Engineer: What is the target, and where does the binder sit?

Analyst: It is a Nif11 domain-containing protein from Bifidobacterium, possibly just one domain. A 94-residue minibinder lies against its helices and adjoining loops. All structures and outcomes here are computed predictions, not laboratory measurements.

Engineer: The target sequence is MDVKALADKLRKVTTISEVIEVAKENGVDLNLEQADMMLSDLFQAESEAAELNGETVEQVVEKYFNK

The starting binder is SEEEKELEREIEKVERRDDKDMESRIEAAKEEIEEYKKMIEESPDPNSPEAKKLKKLIEKLEEMLRRKSPIQVIRFFKIVEKQKERFEKKLAQQ

In silico complex, binder last:
């Protein structure tokens, strides 16, 4: 799994459907609640990119797509 | 499959829900981001890292508006507002 490539793709997603589609392409089945939480975390990671203590998009990918 | 169809229906209920309160908040967000664009253009530092970040977030919000996902627009507008505040704070330090 190439986390940087996935992160770049996920920076462009805007809907729950897109999160689920990307997850499915990578062998991860997310339900509605999981995909919604992930989308929220992705948005927050974009807000916190300039802050030292924020979660990065790469970390969000690892949290939800890792075994 | 039947499970995928059920999930798609549940997603549709969440993402495409639109009511009069949502419509009002969406229109307010549209007006605010146009004001943010003018603020950036008229500022003494329209190409700072903070300004460039704000422009990118506004562009993403505008794409979300075209997709008519009102819950996600409202959610993401809070992100845009936070970046606008950072840009204003940076300008005040100059």
């Amino acid at each position: 799994m190439d986390v940087k490539a996935l992160a770049d793709k996920l920076r462009k997603v805007t809907t729950i459907s897109e999160v689920i589609e990307v997850a499915k392409e990578n062998g991860v089945d997310l339900n509605l609640e999981q995909a919604d939480m992930m989308l929220s975390d992705l948005f927050q990671a974009e807000s916190e990119a300039a802050e030292l203590n924020g979660e990065t998009v790469e970390q969000v990918v690892e949290k939800y797509f890792n075994k | 499959s039947e499970e995928e169809k059920e999930l798609e229906r549940e997603i549709e209920k969440v993402e495409r829900r639109d009511d009069k309160d949502m419509e009002s908040r969406i229109e307010a967000a549209k007006e605010e981001i146009e004001e943010y664009k003018k603020m950036i253009e008229e500022s003494p530092d329209p190409n700072s890292p903070e300004a460039k970040k704000l422009k990118k977030l506004i562009e993403k919000l505008e794409e979300m508006l075209r997709r008519k996902s009102p819950i996600q627009v409202i959610r993401f507008f809070k992100i845009v507002e936070k970046q606008k505040e950072r840009f204003e704070k940076k300008l005040a330090q100059q």

Call the best design so far the template. Mutated residues are always the binder's. What about phenylalanine in place of Met64 and leucine in place of Arg86?

Analyst: Met64 rests against target Thr14 and Phe43, while Arg86 bonds to target Ser47's backbone and pairs with Glu51. The variant ranks worse, with no reliable pose. Leucine cannot make either polar link, which may contribute.

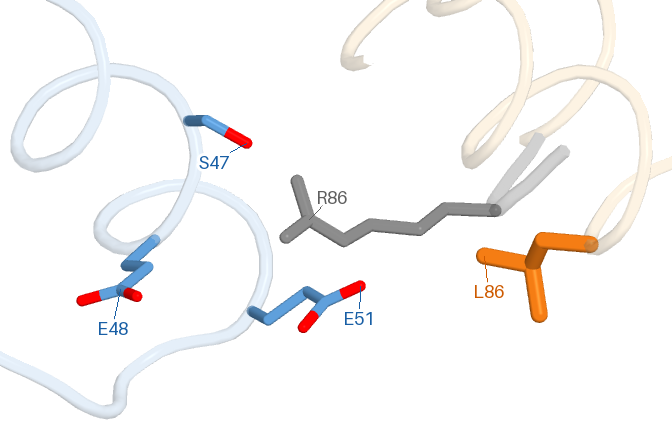
Leucine in place of Arg86 near target Ser47 and Glu51, with the old side chain gray, the new orange and the target blue. Only one of the repeated predictions is pictured each time, with dashes for its possible hydrogen bonds; the description keeps to bonds found in a majority of the models.

Engineer: Methionine in place of Ile11, with glutamine in place of Leu57?

Analyst: Ile11 meets target Ile16 and Ile20; Leu57 grazes target Glu46. This is expected to be a weaker binder. Its placement is uncertain, so contacts cannot explain why.

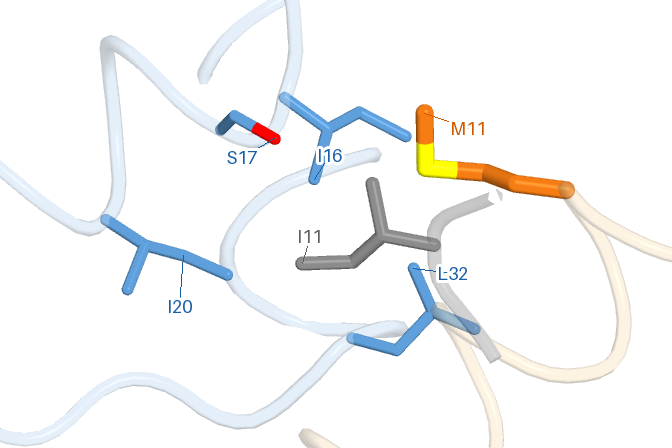
Methionine in place of Ile11, overlaid on the template's pose near target Ile16 and Ile20.

Engineer: Valine in place of Leu7 and tyrosine in place of Lys60?

Analyst: Leu7 contacts target Ile20 and Leu32. Lys60 bonds to target Arg11's backbone and forms a salt bridge with Glu46. The pair ranks worse, without a dependable pose. Shorter hydrophobic reach or the lost charge could be responsible.

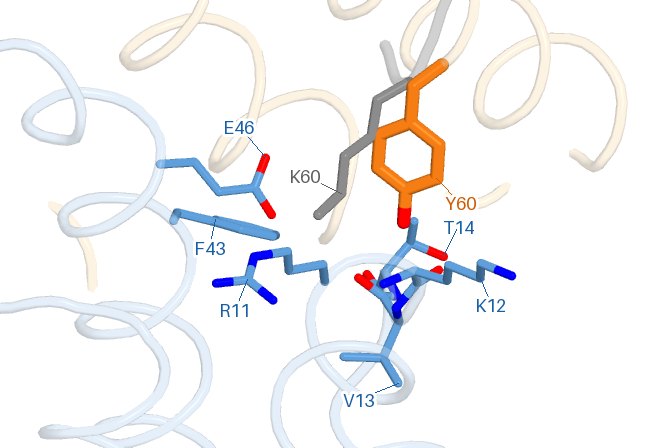
Tyrosine in place of Lys60, overlaid on the template's pose near target Arg11 and Glu46.

Engineer: Take threonine in place of Ile11, glutamine in place of Lys60, tyrosine in place of Met64 and aspartate in place of Phe76.

Analyst: The first three have the partners just described, and Phe76 leans on target Phe43. Predicted binding is weaker and the pose unresolved. A charge beside that aromatic ring is one plausible cost.

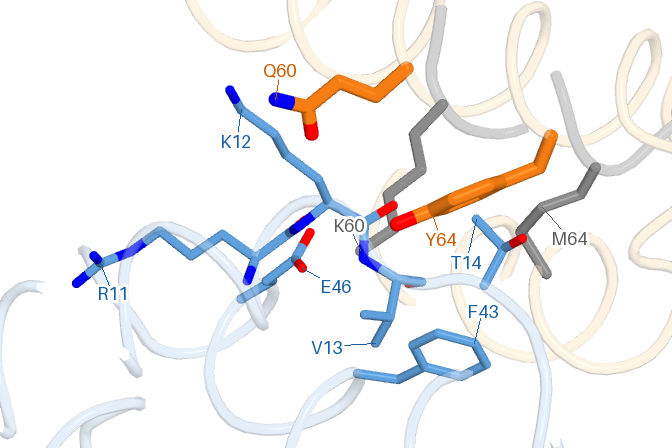
Glutamine in place of Lys60 and tyrosine in place of Met64, overlaid on the template's pose near target Phe43 and Glu46.

Engineer: What of threonine in place of Glu4, lysine in place of Glu8, alanine in place of Ile11 and isoleucine in place of Glu63?

Analyst: Glu4 pairs with target Lys24, and Ile11 meets target Ile16 and Ile20; the others lack steady partners. This ranks better and becomes the template. Thr4 touches target Lys24, Ala11 sits against Ile16 and Ser17, and Lys8 reaches Ile20 and pairs with Glu21. Ile63 stays clear. Reversing the charge near an acidic residue probably helps, though no mutation is isolated.

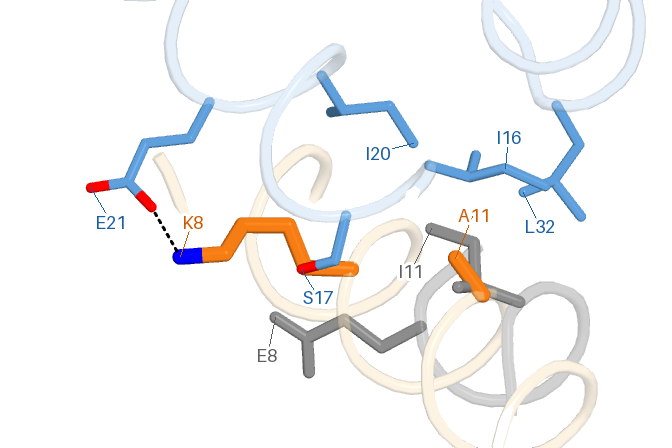
Alanine in place of Ile11 and lysine in place of Glu8, near target Ile16, Ile20 and Glu21.

Engineer: Glutamate in place of Pro49 and isoleucine in place of Lys53?

Analyst: Pro49 has no steady contact, and Lys53 skims target Ser47 through Ala49. A stronger binder is expected, so both carry forward. Glu49 brushes target Ala50, Ile53 nestles against Ser47, Ala49 and Ala50, and binder Leu57 now contacts target Glu46 and Ser47. A nonpolar side chain seems to suit these small residues.

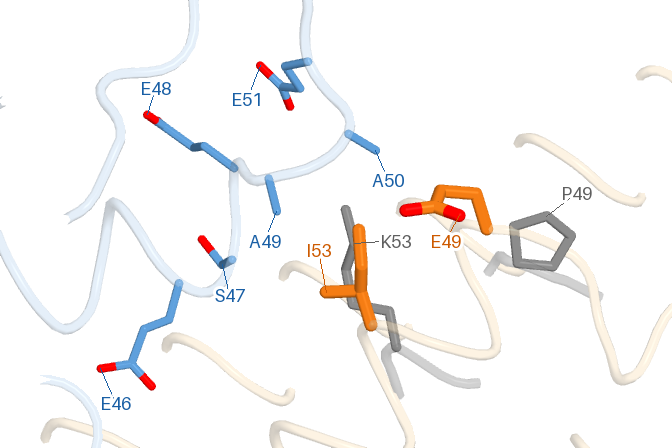
Isoleucine in place of Lys53 and glutamate in place of Pro49, near target Ser47, Ala49 and Ala50.

Engineer: Methionine in place of Gln72 and asparagine in place of Gln83?

Analyst: Gln72 lies against target Leu39, and Gln83 grazes target Ser47. The variant ranks far worse. No trustworthy pose emerges, leaving the cause open.

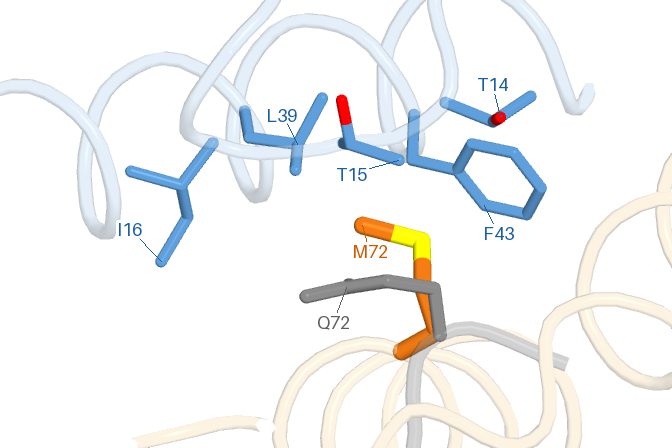
Methionine in place of Gln72, near target Thr15, Ile16 and Leu39.

Engineer: Aspartate in place of Glu49 and proline in place of Arg67?

Analyst: Glu49 brushes target Ala50. Arg67, in a loop, hydrogen-bonds to target Thr14 and pairs with Glu18. Expected binding is much weaker, with no settled pose. Proline can make neither link and may distort the loop.

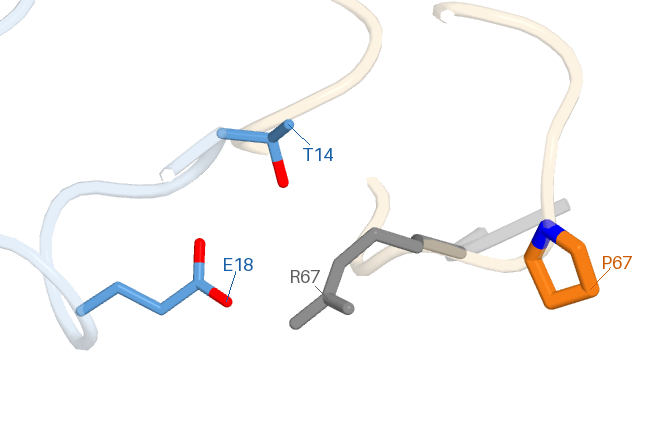
Proline in place of Arg67, overlaid on the template's pose near target Thr14 and Glu18.

Engineer: Tyrosine in place of Leu57 and glutamine in place of Ile79?

Analyst: Leu57 contacts target Glu46 and Ser47, and Ile79 target Gln44 and Ser47. This ranks far worse and cannot be placed confidently. Added bulk or polarity may disrupt packing along that helix.

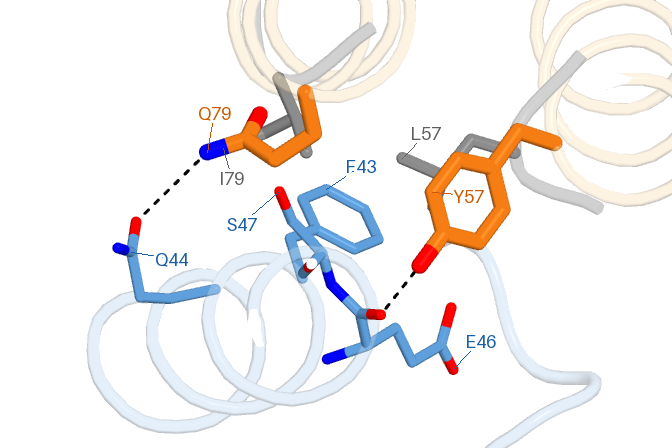
Glutamine in place of Ile79 and tyrosine in place of Leu57, near target Gln44, Glu46 and Ser47.

Engineer: Consider asparagine in place of Ser1, arginine in place of Lys60, glutamate in place of Arg67 and arginine in place of Gln83.

Analyst: Ser1 and Gln83 skim target Lys24 and Ser47, respectively. Lys60 holds target Glu46 and the backbone of Arg11 and Val13; Arg67 holds target Thr14 and Glu18. A much weaker binder is predicted, its pose uncertain. Glutamate at 67 could repel target Glu18.

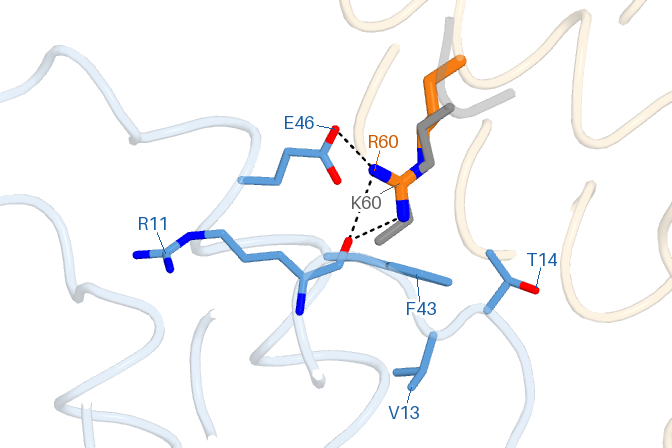
Arginine in place of Lys60, near target Arg11, Val13 and Glu46.

Engineer: Leucine in place of Glu2 and glutamine in place of Glu50?

Analyst: Neither glutamate steadily touches the target. The variant ranks far better and is the new template. The replacements make no steady contacts either, so contacts do not explain it. Shedding two negative charges might suit this acidic target.

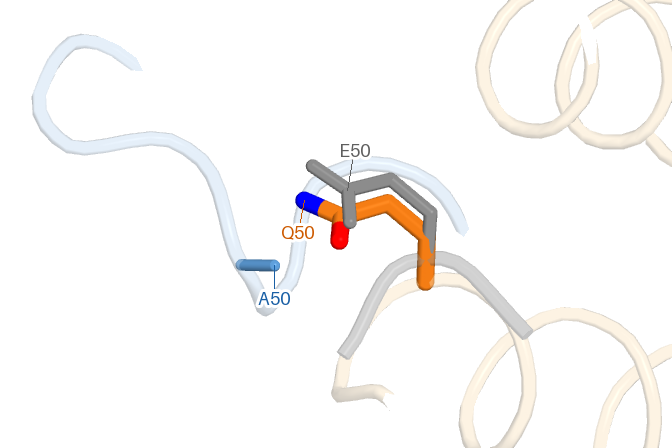
Glutamine in place of Glu50, with target Ala50.

Engineer: Alanine in place of Glu32 and lysine in place of Arg67?

Analyst: Glu32 has no steady partner; Arg67 still engages target Thr14 and Glu18. This ranks worse. Lys67 keeps both links and Ala32 makes none, while binder Lys8 loses packing against target Glu21. The cause is unclear, but removing a negative charge evidently guarantees nothing.

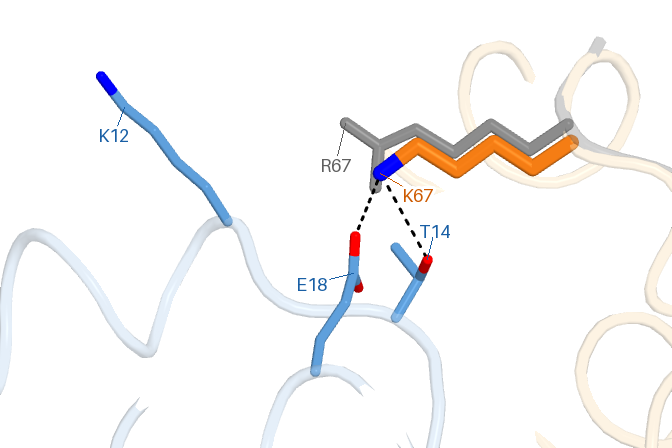
Lysine in place of Arg67, near target Thr14 and Glu18.

Engineer: Aspartate in place of Glu12, proline in place of Gln50, leucine in place of Met64 and leucine in place of Phe76?

Analyst: Glu12 hydrogen-bonds to target Ser17, Gln50 has no steady partner, Met64 spans target Thr14 and Phe43, and Phe76 meets Phe43. The result ranks far worse. Asp12 only grazes target Ser17, and Leu64 loses Phe43, though Leu76 keeps it. Binder Lys60 loses packing against target Glu46, among other shifts. Shorter side chains may fit less snugly, and proline may strain its helix.

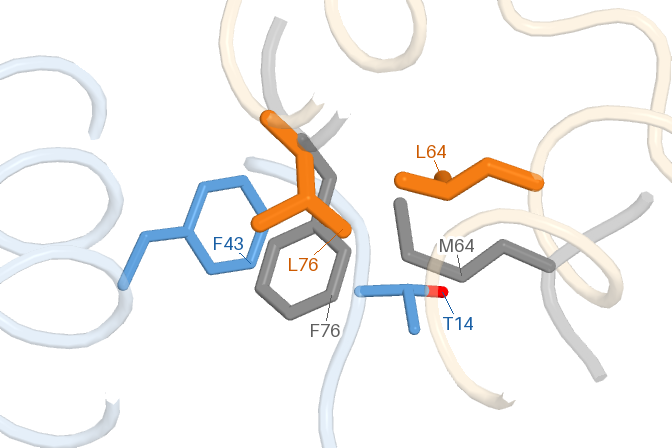
Leucine in place of both Met64 and Phe76, near target Thr14 and Phe43.

Engineer: Isoleucine in place of Thr4, arginine in place of Ala11, aspartate in place of Glu49 and isoleucine in place of Met64?

Analyst: In order, the originals touch target Lys24, Ile16 and Ser17, Ala50 lightly, and Thr14 and Phe43. Predicted binding is far weaker, with no reliable pose. Arginine may crowd position 11, among several possible causes.

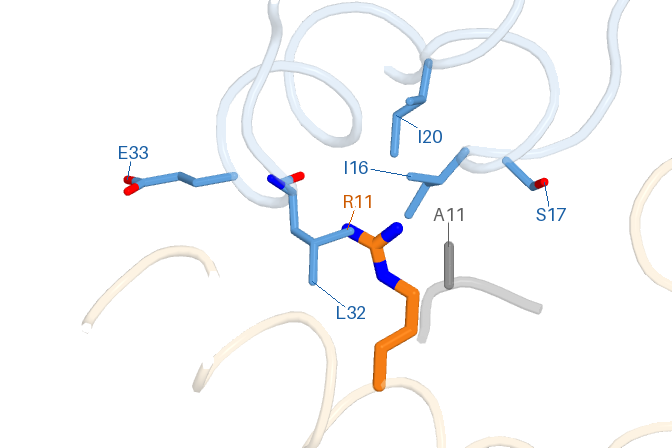
Arginine in place of Ala11, overlaid on the template's pose near target Ile16 and Ser17.

Engineer: Tyrosine in place of Val14, alanine in place of Ile33, methionine in place of Gln72 and serine in place of Gln83?

Analyst: Val14 and Ile33 lack steady contacts, Gln72 now rests on target Thr15, and Gln83 skims target Ser47. This ranks better and becomes the template. Tyr14 covers target Ile16, Met72 touches Thr15 and Ile16, and Ala33 and Ser83 stay clear. Binder Glu15, Arg75 and Lys90 gain polar links to target Ser17, Ser40 and Glu51, respectively, while a few other contacts lapse. Burying target Ile16 plausibly helps. Met72 also appeared in a much lower-ranked variant, so its context seems to matter.

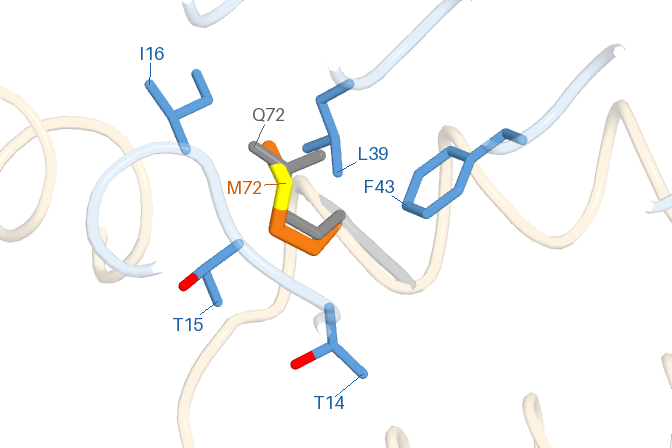
Methionine in place of Gln72, near target Thr15 and Ile16.

Engineer: Tyrosine in place of Leu57, serine in place of Met64, tyrosine in place of Arg75 and tryptophan in place of Ile79?

Analyst: Leu57 contacts target Glu46 and Ser47, Met64 target Thr14, and Ile79 target Phe43. Arg75 pairs with target Asp36 and bonds to Ser40. The variant ranks far worse, lacking a credible pose. Three larger rings and a lost salt bridge could all contribute.

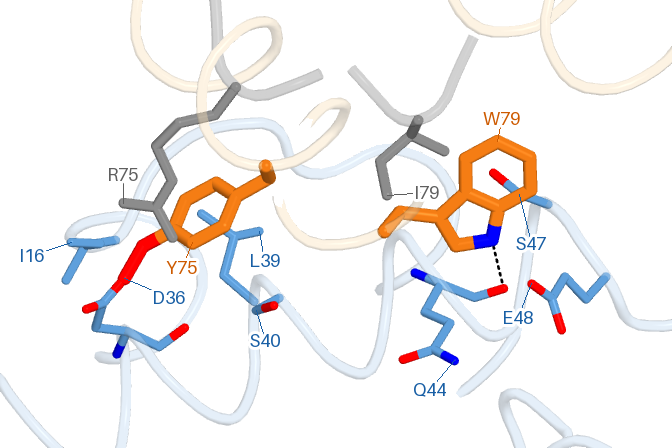
Tyrosine in place of Arg75 and tryptophan in place of Ile79, near target Asp36, Ser40 and Gln44.

Engineer: Which design comes out best overall?

Analyst: The template that introduced Tyr14. It ranks far better than the start and has a confidently predicted interface. Its sequence is SLETKELKREAEKYERRDDKDMESRIEAAKEEAEEYKKMIEESPDPNSEQAKILKKLIEKLEIMLRRKSPIMVIRFFKIVEKSKERFEKKLAQQ

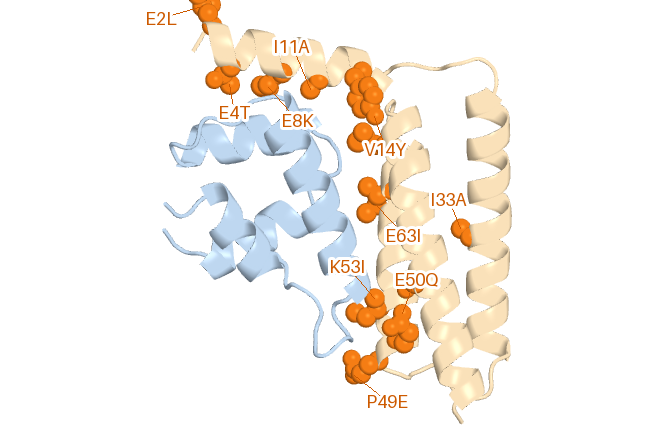
The final complex, target pale blue and binder pale orange, with side chains that differ from the start as orange spheres.

Engineer: What does this target want from a binder?

Analyst: The predictions favor positive side chains facing its acidic residues: binder Lys8, Lys60, Arg67, Arg75, Arg86 and Lys90 pair with target Glu21, Glu46, Glu18, Asp36, Glu48 and Glu51, respectively. Binder Glu15 adds hydrogen bonds around target Ile16 and Ser17.

They also favor fitted, largely nonpolar packing: a small Ala11 with Tyr14 and Met72 around target Ile16, Leu7 on target Leu32, Ile53 and Leu57 along target Ser47, Met64 on target Thr14, and Phe76 and Ile79 on target Phe43.

Avoid replacing Lys60, Met64 or Arg67, or putting larger rings at 57 and 79. Every variant doing so ranks worse, though each carries other mutations that may share the blame.